Designing an antibody against ribosomal protein uL23

The binder covers a surface of bacterial large ribosomal subunit protein uL23 where helices meet lysine-rich loops, mixing charged side chains with nonpolar ones. The structures and outcomes described here are all computed, and none has been measured.

Target: MNRPVSEVLVAPVLSEKSVTMKDTQNRYTFKVCSAANKVDIKKAVETLFKVKVDKVRTMNFMGKMHKVGRYEGRRSDWKKAVVTVKAGQKIDLTDLPK

Starting antibody Fv: VH: QVQLQQSRAELARPGASVKMSCKASGYFFPYPRDQWVKQRPGQALEWIGYIIRVFGYVKNNQKFKDKATLTADKSSSTAYMQLSSLTSDDSAVYYCARQESTTVYWGQGTTLTVSS VL: DIVLTQSPAILSVTPGDSVSLSCRASQSVLTNLHWYQQRSHESPRLLITYADDLKSGIPSRFSGNGSGTDFTLNINSVETEDFGMYFCQQDNPRSSTFGGGTKLEIK

Numbering runs sequentially along each chain, with no antibody scheme. Binder residues are marked heavy or light, and unmarked residues are the target's. Each mutant is made from, and compared with, the best design so far.

1. What happens with heavy S101->E + light Y50->D? The mutant ranks far worse and has no reliable pose. Heavy S101 in CDR-H3 had hydrogen-bonded to E46 and T47, while light Y50 in CDR-L2 lay against K50, V51, K52 and Q89. Glutamate may be repelled by E46, and aspartate, though suited to lysines in charge, cannot replace a broad ring.

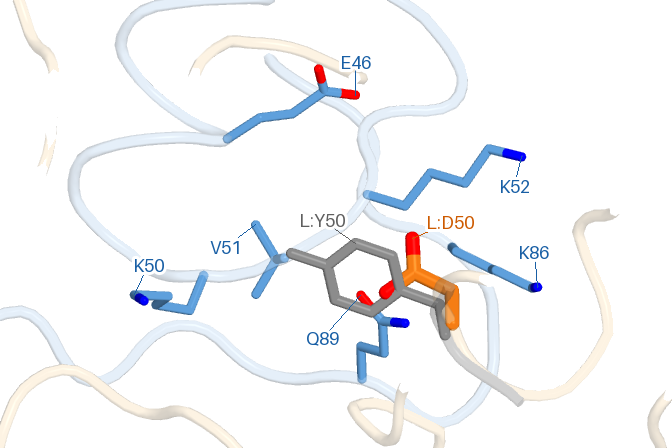
Light Y50->D overlaid on the earlier pose near K50, V51 and K52, with the old side chain gray, the new one orange and target residues blue. Each close-up shows one of several predicted models, with close polar atoms joined by dashes; the text goes by what most predictions agree on, which may be fewer bonds.

2. How does heavy Y27->E + light Y50->Q fare? It scores far below the start, with its placement uncertain. Heavy Y27 in CDR-H1 had hydrogen-bonded to K43, which glutamate could in principle pair with. The failure shared with mutant 1 suggests that the ring of light Y50 matters, although neither mutant isolates it.

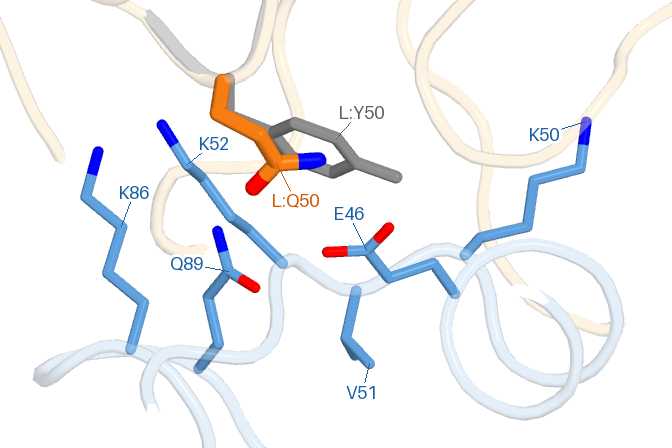
Light Y50->Q overlaid on the earlier pose, beside K50, V51, K52 and Q89.

3. What about light N32->Y + light P93->Y? These changes are predicted to destabilize the complex greatly, leaving no dependable pose. Light N32 in CDR-L1 only grazed K50 and Q89, while light P93 in CDR-L3 rested on F49, K50 and D95. Two added rings may crowd the space around K50.

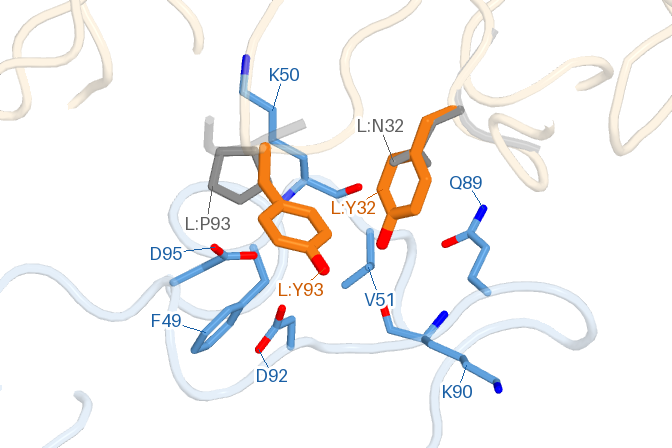
Light P93->Y and light N32->Y overlaid on the earlier pose, near F49, K50, Q89 and D95.

4. Where does light D91->P + light R94->K rank? Far worse, and the model cannot place it with confidence. In CDR-L3, light D91 had formed a salt bridge with K50, and light R94 with D92 and D95. Proline removes a complementary charge, while lysine keeps its charge but may bridge the aspartates less well than arginine's forked tip.

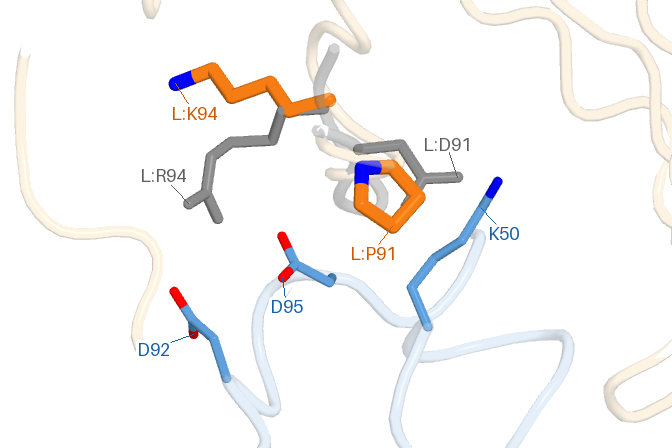
Light R94->K and light D91->P overlaid on the earlier pose, with K50, D92 and D95.

5. What follows from heavy Y31->G + heavy I52->D? The mutant scores far below the start, without a trustworthy pose. Heavy Y31 in CDR-H1 had hydrogen-bonded to the S6 backbone, and heavy I52 in CDR-H2 brushed L48 and P97. Glycine strips away a side chain, and aspartate probably suits those nonpolar neighbors poorly.

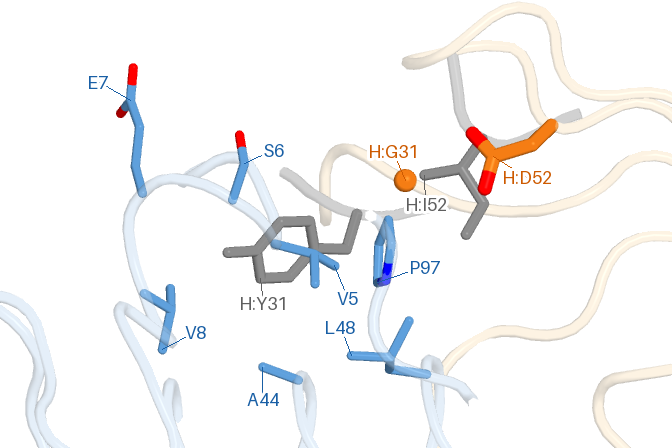
Heavy Y31->G and heavy I52->D near S6, L48 and P97.

6. How does the complex respond to heavy R33->I + heavy Q99->R? It is predicted to be strongly destabilized, and its pose is unresolved. Heavy R33 in CDR-H1 had hydrogen-bonded to the backbone of T47 and L48, close to the like charge of K50. Heavy Q99 in CDR-H3 hydrogen-bonded to K50 itself, so arginine there may turn a partner into a source of repulsion.

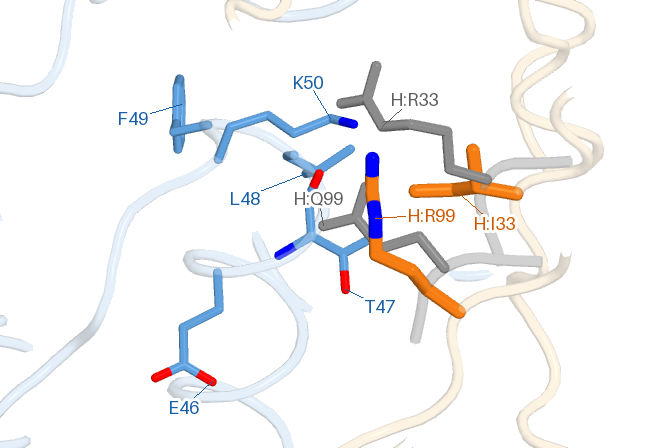
Heavy Q99->R and heavy R33->I overlaid on the earlier pose, beside T47, L48 and K50.

7. What does heavy Y57->F + light P93->V do? It ranks about level with the start, which stays the best design so far. Phenylalanine in CDR-H2 still lies on P97, and valine still meets F49, K50 and D95. Neither the hydroxyl of heavy Y57 nor the ring of light P93 seems essential.

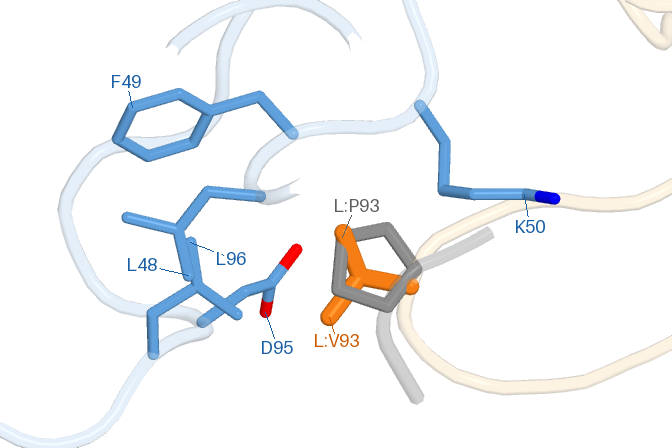
Light P93->V with F49, K50 and D95.

8. And heavy F29->W + heavy T102->A? This pair ranks worse, with a doubtful pose. Heavy F29 in CDR-H1 had leaned on K43 and T47, and heavy T102 in CDR-H3 on E46. Tryptophan may be too bulky against this helix, or alanine too small to reach it.

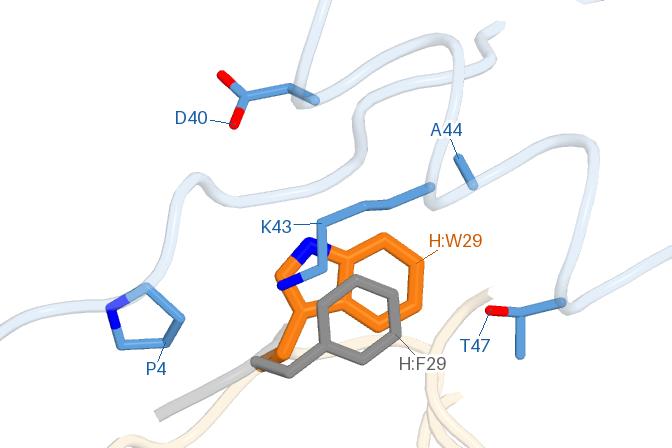
Heavy F29->W near D40, K43 and T47.

9. What comes of heavy R33->A + light N92->S? The mutant scores above the start and becomes the best design so far. Alanine gives up the arginine's backbone hydrogen bonds, while serine in CDR-L3, like the asparagine, only skims K50. Heavy Y50 now meets K50, and heavy I52 and heavy F55 settle on L48, although heavy F55 leaves P97 and heavy Q99 stops packing on K50. Relief of repulsion with K50 is a plausible cause; mutant 6 also removed this arginine but added another facing the same lysine.

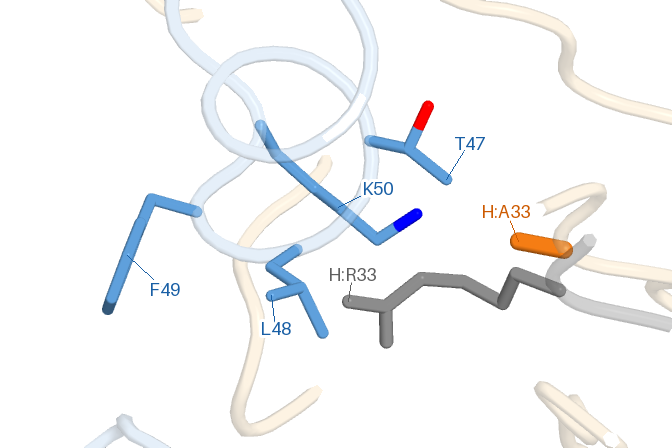
Heavy R33->A beside T47, L48 and K50.

10. What is the effect of heavy Y57->N + light T31->I? It is predicted to stabilize the complex, and both changes are carried forward. Asparagine retains only a glancing contact with L48 and P97. In CDR-L1, isoleucine trades threonine's hydrogen bond to Q89 for packing on K86 and Q89, whose side chains have nonpolar stems. Light N32 takes over the hydrogen bond, which may make the trade worthwhile even as light L30 loses K90.

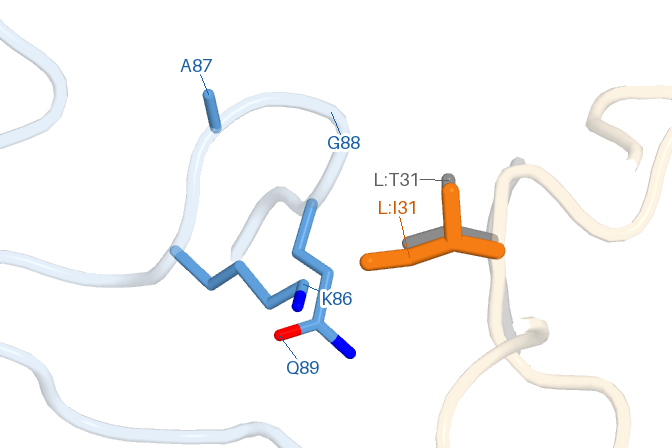
Light T31->I next to K86 and Q89.

11. How does heavy I52->F + heavy F55->L + heavy S101->T + light N32->Y compare? It ranks far worse and finds no convincing pose. Heavy I52 and heavy F55 had both covered L48, heavy S101 bonded to E46 and T47, and light N32 to Q89. Reshaping them may spoil a close fit, but no single change can be blamed.

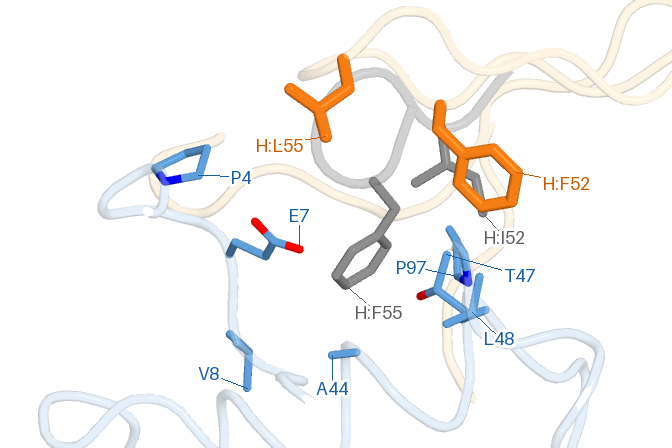
Heavy F55->L and heavy I52->F overlaid on the earlier pose, near A44, T47, L48 and P97.

12. What about heavy Q35->W + heavy Q99->W + light Y50->S + light P93->L? The mutant scores far below the best design so far. Heavy W35 remains marginal to K50, and heavy W99 lies against that lysine without glutamine's hydrogen bond. Serine reaches K86 and Q89 but abandons tyrosine's hold on K50, V51 and K52. Leucine shifts from proline's site to D92, and light R94 loses its salt bridge there. Loosening around K50 probably accounts for much of the drop.

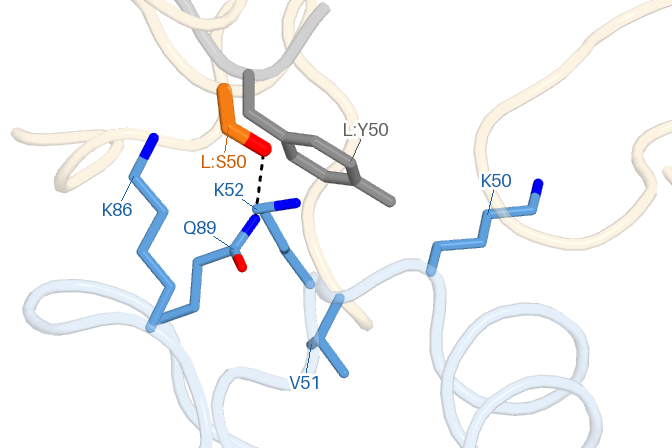
Light Y50->S among K50, V51, K52, K86 and Q89.

13. Where does heavy F28->T + heavy Y31->L + heavy P32->Y + heavy R53->P land? It ranks better and is the new best design so far. Tyrosine at heavy 31 had come to lie on V8, D40, K43 and A44; leucine instead fits against V5, A44, T47 and L48, a largely nonpolar patch. Heavy F29 gains V5 and D40, and heavy P30 gains V5, while heavy Y50 loses K50 and heavy I52 loses L48. The other changed residues make little or no contact before or after, but could contribute through loop shape.

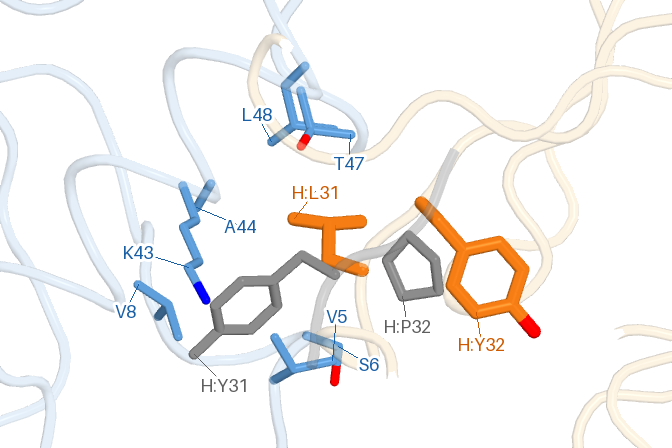
Heavy Y31->L and heavy P32->Y near V5, A44, T47 and L48.

14. What results from heavy P30->R + heavy L31->I + heavy A33->S + light N32->G? A predicted destabilization of the complex. Arginine leaves V5 to hydrogen-bond with the S6 backbone, isoleucine exchanges V5 and A44 for V8, and heavy V54 also slips off V5. Serine stays peripheral, and glycine forfeits the bond to Q89. Uncovering V5 and losing that bond may outweigh the new contacts.

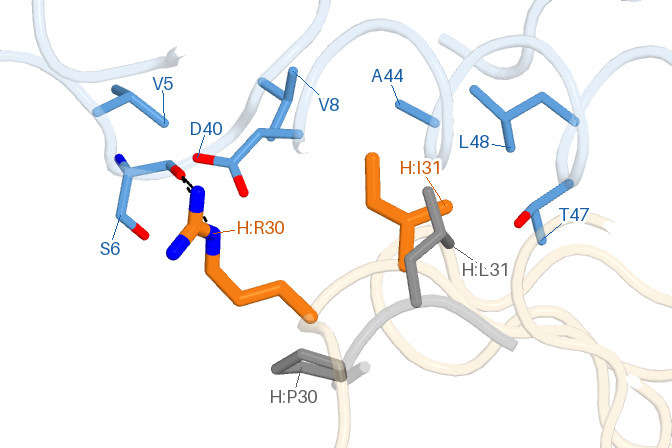
Heavy L31->I and heavy P30->R around V5, S6, V8 and L48.

15. How does heavy F29->R + heavy L31->M + heavy V54->M + heavy Q99->E do? It ranks far worse, with no settled pose. The first three positions had all packed on V5, and arginine brings positive charge toward K43. Glutamate might be expected to suit K50, but any such benefit is hidden among the other changes.

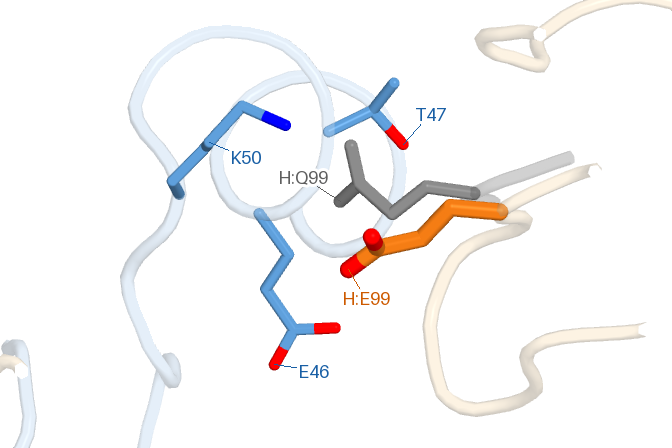
Heavy Q99->E overlaid on the earlier pose, with E46, T47 and K50.

16. What does heavy T28->F + heavy L31->Y + heavy Y32->P + heavy Q99->R bring? It scores far below the best design so far. The restored tyrosine hydrogen-bonds to the backbone of V8 and L9 but leaves V5 and T47, and heavy F29 loses V5 and D40. Heavy 28 and 32 still make little or no contact. Arginine lies against K50 without glutamine's hydrogen bond, so like charges and the loss of V5 may both be costly.

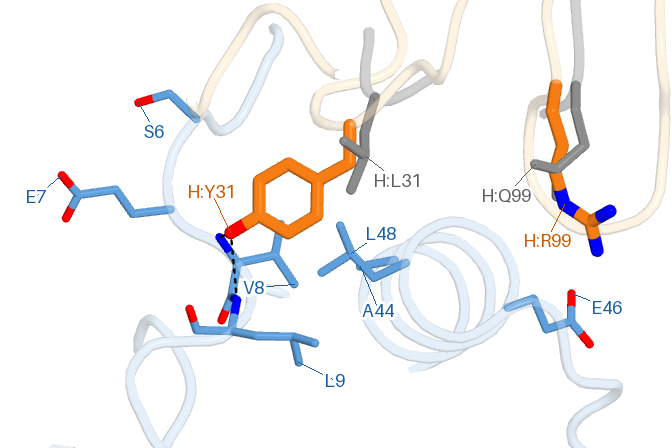
Heavy L31->Y and heavy Q99->R near V8, L9, A44 and E46.

The best design overall is mutant 13, which also carries the changes of mutants 9 and 10. It ranks far better than the start, and its predicted interface is moderately confident.

Final antibody Fv: VH: QVQLQQSRAELARPGASVKMSCKASGYTFPLYADQWVKQRPGQALEWIGYIIPVFGNVKNNQKFKDKATLTADKSSSTAYMQLSSLTSDDSAVYYCARQESTTVYWGQGTTLTVSS VL: DIVLTQSPAILSVTPGDSVSLSCRASQSVLINLHWYQQRSHESPRLLITYADDLKSGIPSRFSGNGSGTDFTLNINSVETEDFGMYFCQQDSPRSSTFGGGTKLEIK

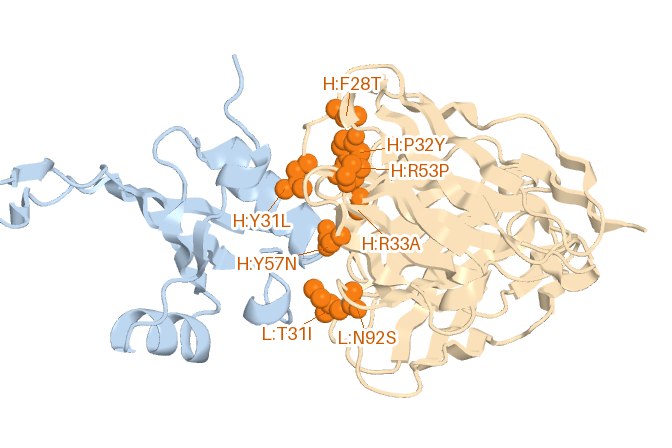
The final complex, with the target pale blue, the binder pale orange and side chains that differ from the start as orange spheres.

So what does this target want? Since the changes always came in groups, preferences at single positions are inferences. The predictions favor nonpolar cover over V5, A44, T47 and L48, shared among heavy F29, heavy P30, heavy L31, heavy V54 and heavy F55, with a small hydrogen-bonding heavy S101 beside E46. Around K50 they favor an acid at light 91, a neutral hydrogen-bond partner at heavy 99, a small residue at heavy 33, a compact nonpolar one at light 93 and the broad tyrosine at light 50.

Light I31 and light N32 supply packing and a hydrogen bond at Q89. Opposite charges complete the modelled interface: heavy E100 meets K43, light D52 and light D53 serve K86 and K52, and light R94 pairs with D92 and D95. The predictions argue against positive charge or added bulk near K50, replacing light Y50 with a smaller polar residue, and giving up the packing on V5 for backbone hydrogen bonds nearby.